A lone tryptophan lies in a loop at the chosen site on this target, a PDC sensor domain-containing protein from Nostocales. The starting design was an 86-residue helical minibinder. All structures and effects on binding described here came from computation, not experiment.

Target: MSKKITAKNRAEIETALEELAKNFAPNPANIDSIFCKLINYLNHQPLIFGAAFAFSPKIFKMSPFVYRGDNGMEYKDIAQSIDYTTAIWYEVPVNQKKALWSVPYFDFGRSGESLLLTTYSIPLFQDGDQSLIGVLTSDLMLAKIIEPISVCEPVLH

Starting design: MDREIILALIEFFKSLSPEEYEEYAELADRQAEQYLERGGRSRKEAMIEFLIVIKFVLGYFGDDEDPEDLEEILAEIKELLREVRR

Predicted structure:
Amino acid sequence: MSKKITAKNRAEIETALEELAKNFAPNPANIDSIFCKLINYLNHQPLIFGAAFAFSPKIFKMSPFVYRGDNGMEYKDIAQSIDYTTAIWYEVPVNQKKALWSVPYFDFGRSGESLLLTTYSIPLFQDGDQSLIGVLTSDLMLAKIIEPISVCEPVLH
Amino acid sequence: MDREIILALIEFFKSLSPEEYEEYAELADRQAEQYLERGGRSRKEAMIEFLIVIKFVLGYFGDDEDPEDLEEILAEIKELLREVRR
Repeated sequence: MSKKITAKNRAEIETALEELAKNFAPNPANIDSIFCKLINYLNHQPLIFGAAFAFSPKIFKMSPFVYRGDNGMEYKDIAQSIDYTTAIWYEVPVNQKKALWSVPYFDFGRSGESLLLTTYSIPLFQDGDQSLIGVLTSDLMLAKIIEPISVCEPVLH
Repeated sequence: MDREIILALIEFFKSLSPEEYEEYAELADRQAEQYLERGGRSRKEAMIEFLIVIKFVLGYFGDDEDPEDLEEILAEIKELLREVRR
């Protein structure tokens, strides 16, 4: 692979996530289907660190997330870790009502690493009433920082 | 700040068209105001991330970046990080 961050690579990510969004149809009664679609997306996007779908809390307080961990693909519910409605990859696209790349940001506390990310987010709205369904995201890793973090050294006190 | 991280940020911003860059800069300004107004749990961390992005966005916009300009940007970022971590 050449450089990870090019206009071509960003356009490919945008197109792929827009294509996923067209028929995504997230159903809170079938979370496994959401994870499967995210896994398939990630398998076809080697440059992407992770992908998520965060429900509007009015529908369901959950955010399926699939990412490339130390031992392969891993998954979790972001809602178990943070209030994702205040995250830049959720709040900004919701407020702007359009798909966009976030400003670069650090993601802390996972696997003892800090990641510099930018996230392409697509907010999904119901037809007609403009109510938010949720936010579909794709994380592009700009850099990885491997350094000691006190949170990852509990035996030291 | 690691120079490799700064170069990755520059590479990202170089991938933007001039029109994308202007829209991105406006979004970054709004996000900075939101972080400052909110005063959340990781306010220092959010402010560090925002200040780094803003300095690179403001410094990248020239056609012919002078190497001395990059060193000045790096020095300013280091000073801002020191102030925030205090």

Mutated positions belong to the binder, and their contact partners to the target.

## Candidate 1

The mutations were F to Y at position 12 (helix 1), L to H at position 16 (a loop) and E to D at position 49 (helix 3). The starting design had no reliable placement on the target, so the old residues had no assignable partners. The candidate ranked lower and was dropped. Its placement was also uncertain, leaving the loss unexplained.

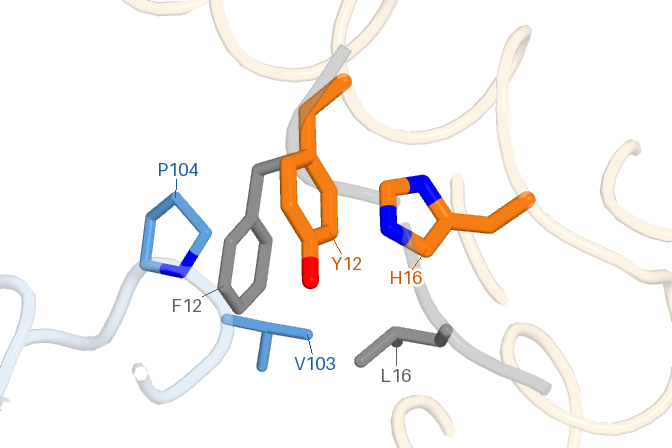
F to Y at position 12 and L to H at position 16 near target V103 and P104, with the old binder laid onto the new pose (old side chains gray, new orange, target blue). These views use one predicted model apiece and draw its polar contacts as dashes; some don't hold up in repeat predictions, and the text doesn't count them.

## Candidate 2

Again from the unplaced start, this candidate combined I to V at position 5 (helix 1), Q to I at position 34 (helix 2) and R to Q at position 43 (helix 3). It was predicted to bind more tightly and became the working design. A credible pose emerged, with V5 against target I145, I34 against E91 and Q43 grazing P154. Nonpolar packing may have helped, but no mutation could be credited alone.

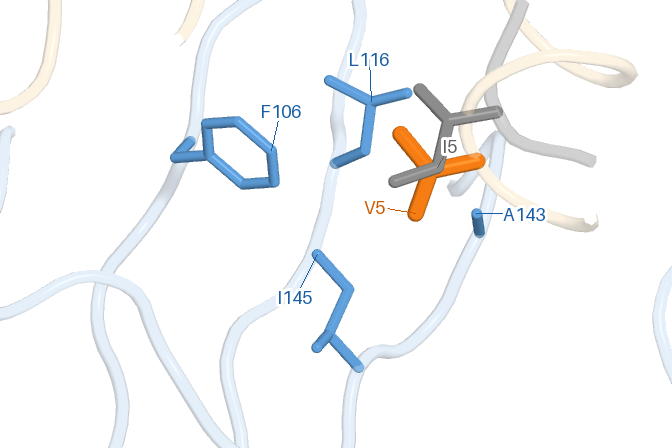
I to V at position 5, with target F106, L116, A143 and I145.

## Candidate 3

The mutation was F to L at position 50 in helix 3, where the ring had rested on target P104, F106 and L116. Predicted affinity was essentially unchanged, and phenylalanine stayed. Leucine met Y105, F106 and L116, while binder I54 picked up P104. This greasy patch apparently accepted either aromatic or aliphatic bulk.

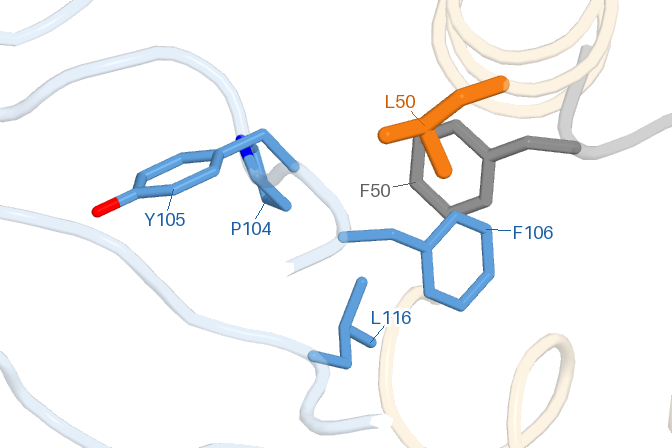
F to L at position 50, with target P104, Y105, F106 and L116.

## Candidate 4

S to E at position 15 (helix 1) came with Y to E at position 35 (helix 2). S15 had touched target T6 and hydrogen-bonded to R10 through both backbone and side chain, while Y35 had only brushed I88. The result was a predicted loss, and the pair was discarded. The pose became unreliable. Glutamate may have been too large at position 15, although the mutations were not separated here.

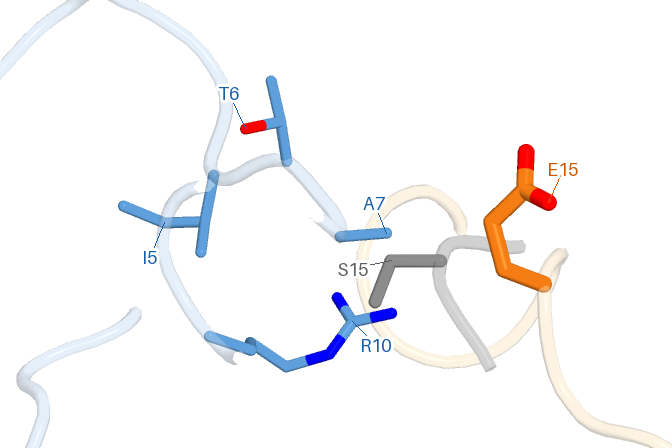
S to E at position 15, with target I5, T6, A7 and R10.

## Candidate 5

S to P at position 15 was paired with E to K at position 20 (helix 2). Both old residues had engaged target R10, S15 by hydrogen bonds and E20 by a salt bridge, though E20 also lay near the like-charged E14. Predicted affinity decreased, and neither mutation was kept. No dependable pose remained. Proline could have distorted the helix end, or lysine could have repelled R10.

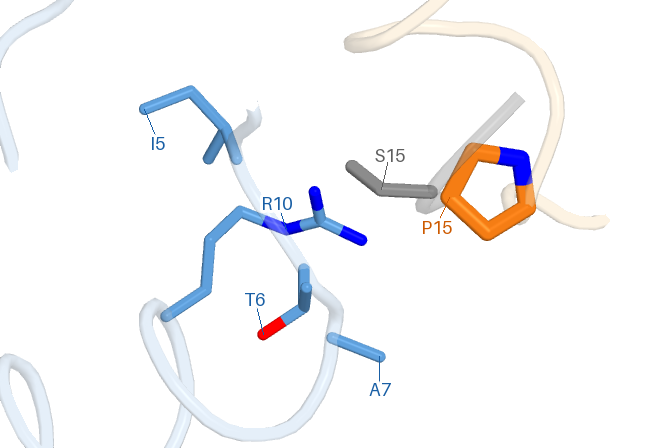
S to P at position 15, with target I5, T6, A7 and R10.

## Candidate 6

This candidate carried E to F at position 4 (helix 1) and Q to L at position 31 (helix 2). E4 had skimmed target A143, and Q31 had lain against I88 and V103. It ranked far lower and was set aside. With the placement again uncertain, no contacts explained why these more hydrophobic residues fared poorly.

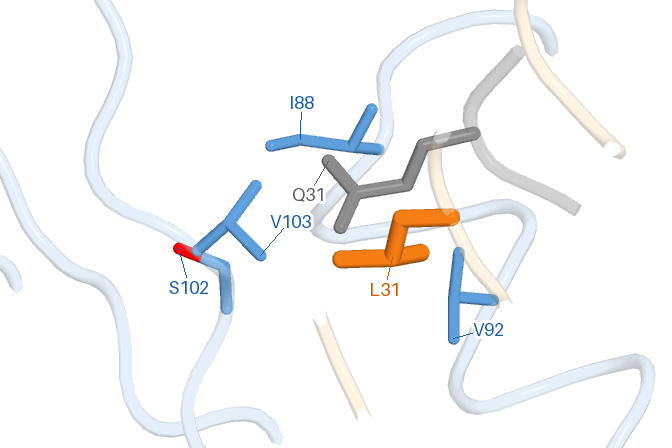
Q to L at position 31, with target I88, V92, S102 and V103.

## Candidate 7

L to I at position 27 altered a helix 2 residue that had leaned on target V92. The ranking hardly moved, so leucine remained. Isoleucine touched L100 instead, plausibly an even trade of hydrophobic partners.

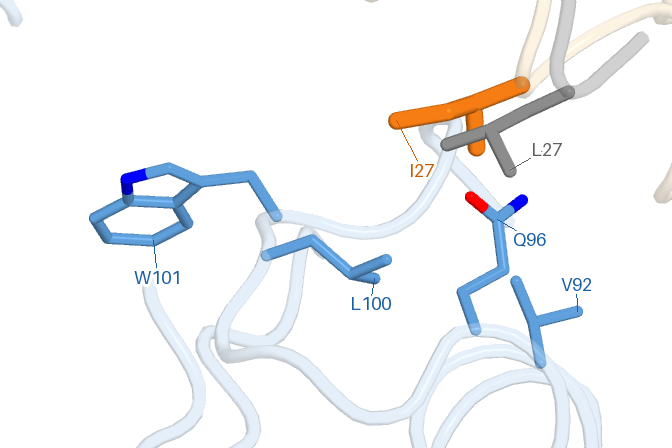
L to I at position 27, with target V92, Q96, L100 and W101.

## Candidate 8

The mutation was Y to Q at position 24 in helix 2. Tyrosine had hydrogen-bonded to the backbone of target W101 and lain along W101, S102 and V103. A large predicted gain followed, making this the working design.

Glutamine hydrogen-bonded to the backbone of both W101 and S102 and still touched V103. The pose shifted: binder D2, F12 and I54 gained target I145, I5 and P104, respectively, while Q31 lost V103. A slim amide, able to donate and accept hydrogen bonds, probably suited the loop's backbone better than a bulky ring and let the helices settle.

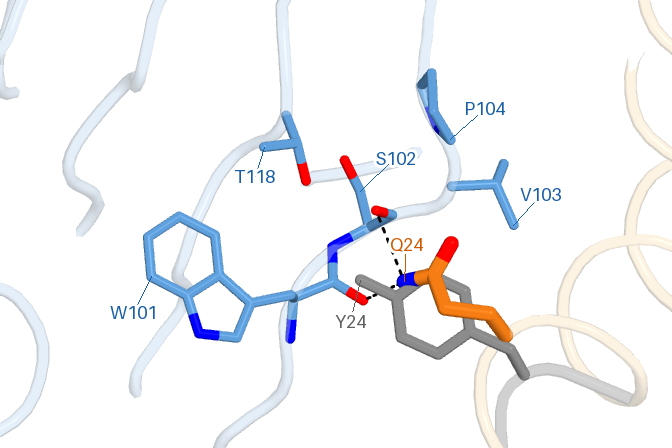
Y to Q at position 24, with target W101, S102, V103, P104 and T118.

## Candidate 9

E to L at position 11 replaced a helix 1 residue in faint contact with target K3 and I5. Predicted binding was about the same, and the mutation was not adopted. Leucine settled against S2 and I5, but packing near the target's N terminus seemed to add little.

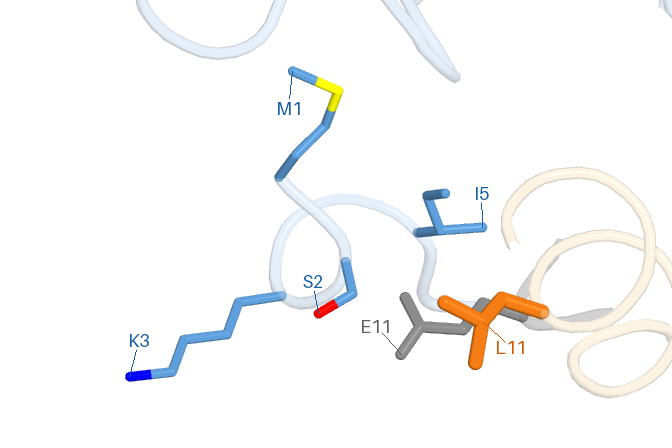
E to L at position 11, with target M1, S2, K3 and I5.

## Candidate 10

Y to E at position 35 was now tried alone, at a point when the tyrosine had no persistent partner. Predicted affinity increased, and the mutation was carried forward. Glutamate had no lasting partner either, and binder F12 lost target I5, so contacts did not explain the gain. The result cast suspicion on position 15 in candidate 4, although the background had since changed.

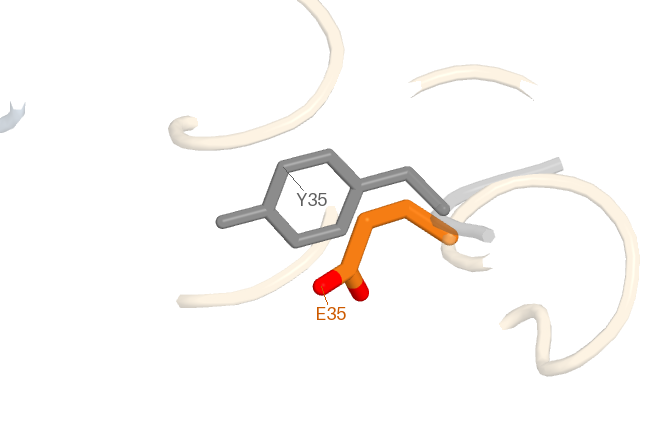
Y to E at position 35, with no target residue close enough to draw.

## Candidate 11

A to P at position 8 and L to M at position 9, both in helix 1, joined I to K at position 54 in helix 3. A8 had lightly touched target L116, L142 and A143, L9 had covered P104 and L116, and I54 had met P104. The candidate was predicted to bind far more weakly and was abandoned.

P8 contacted A143, M9 kept leucine's partners, K54 met V103, and binder E4 lost I145. Proline within a helix and a charge beside nonpolar residues were both plausible causes.

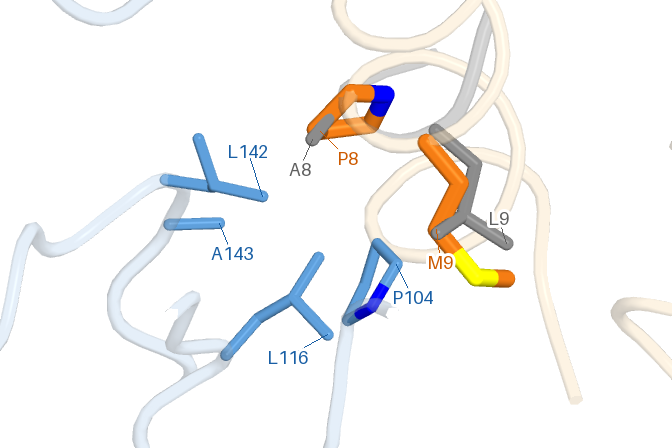
L to M at position 9 and A to P at position 8, with target P104, L116, L142 and A143.

## Candidate 12

S to A at position 15 removed the hydroxyl that had hydrogen-bonded to target R10. There was no appreciable predicted change, and serine was retained. Alanine preserved the backbone bond to R10. Elsewhere, binder D2 gained a hydrogen bond to the V151 backbone, and E23 lost its salt bridge with K98. Given the glutamate and proline variants, small size and an undisturbed backbone may have mattered more than the hydroxyl.

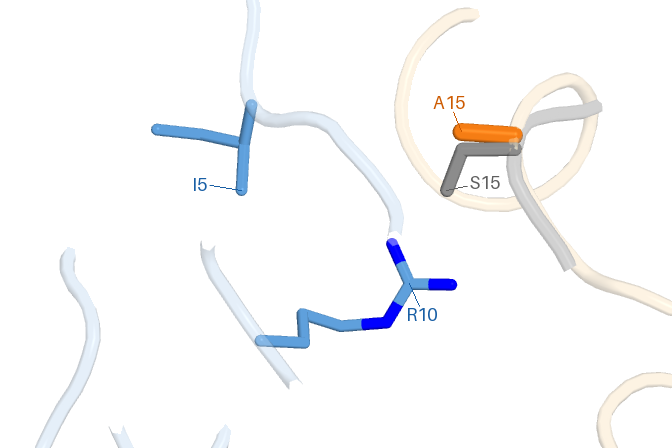
S to A at position 15, with target I5 and R10.

## Candidate 13

A to R at position 8 accompanied I to L at position 54. Alanine had sat just within reach of target L116, L142 and A143, and isoleucine against P104. The pair ranked lower and was not kept.

R8 hydrogen-bonded to the backbone of K3 and L142 and touched I5 and L142, while L54 met V103 and P104. Binder E11 and F12 also gained contacts, but E4 lost target I145 and V5 lost F106. Arginine may have displaced the start of helix 1, though positions 8 and 54 were never varied separately.

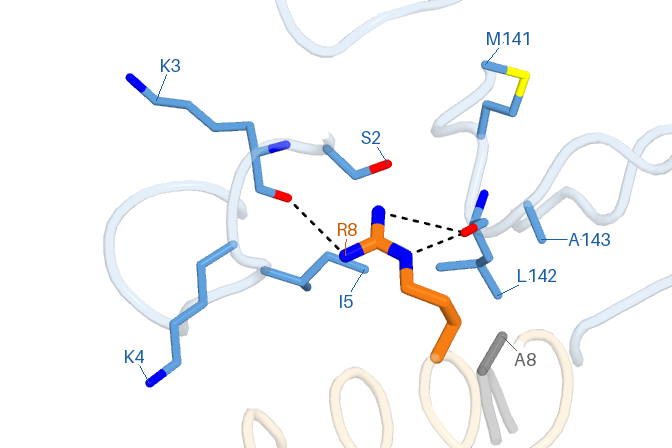
A to R at position 8, with target S2, K3, K4, I5, M141, L142 and A143.

## Candidate 14

F to Y at position 12 returned, this time with S to E at position 42 in helix 3. F12 had nestled against target P104, T118 and L142, whereas S42 had no regular partner. This brought a predicted gain and became the working design.

Y12 kept the ring's contacts and also reached R10, while E42 stayed clear of the target. The longer, polar-tipped ring may have helped, but its share was not isolated. Candidate 1 had contained the same tyrosine with different companions and no reliable pose.

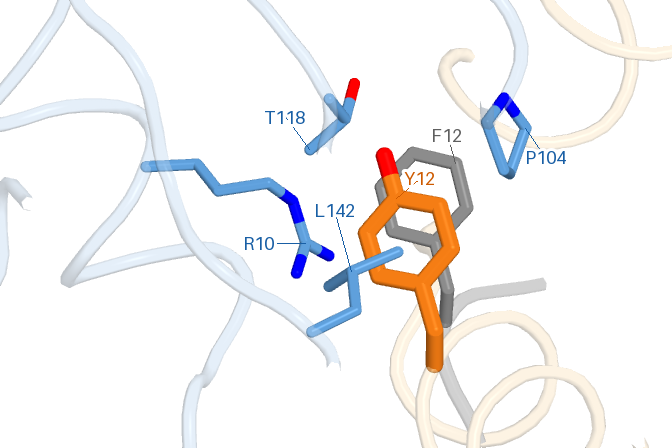
F to Y at position 12, with target R10, P104, T118 and L142.

## Candidate 15

L to M at position 36 changed a helix 2 residue without sustained target contact. The two designs ranked about equally, and leucine stayed. Methionine also remained off the interface, consistent with the lack of effect.

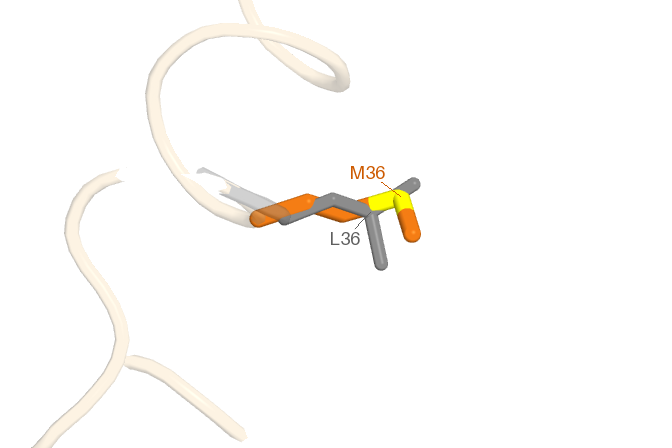
L to M at position 36, with no target residue close enough to draw.

## The resulting design and the site's preferences

Candidate 14 was the best overall, combining the mutations of candidates 2, 8, 10 and 14. It ranked far higher than the start and had a confidently predicted interface.

Final design: MDREVILALIEYFKSLSPEEYEEQAELADRQAEIELERGGREQKEAMIEFLIVIKFVLGYFGDDEDPEDLEEILAEIKELLREVRR

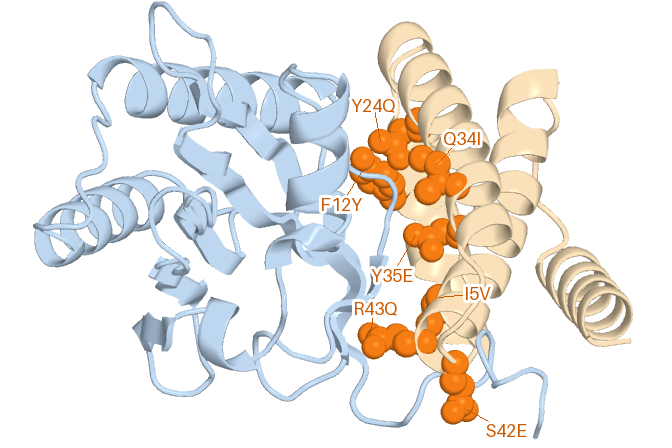
The whole final complex, with the target pale blue, the binder pale orange and side chains that differ from the start as orange spheres.

The predictions favored hydrophobic cover for target P104, F106, L116, L142 and I145. Binder V5, L9, Y12, F13, F50 and I54 supplied it, with leucine tolerated at position 50. The clearest single preference was glutamine over tyrosine at position 24, bonding to the backbone of W101 and S102.

Around this core, target R10 was met by a small residue at position 15 and an acidic one at position 20. Binder R38 formed a salt bridge with E91, D2 hydrogen-bonded to S150, and Q31 and M47 lay against I88. Off the interface, glutamate was preferred to tyrosine at position 35.

The predictions argued against proline in helix 1, long side chains at positions 8 and 15, lysine at positions 20 and 54, and hydrophobic replacements at positions 4 and 31, although each was tested only alongside other mutations.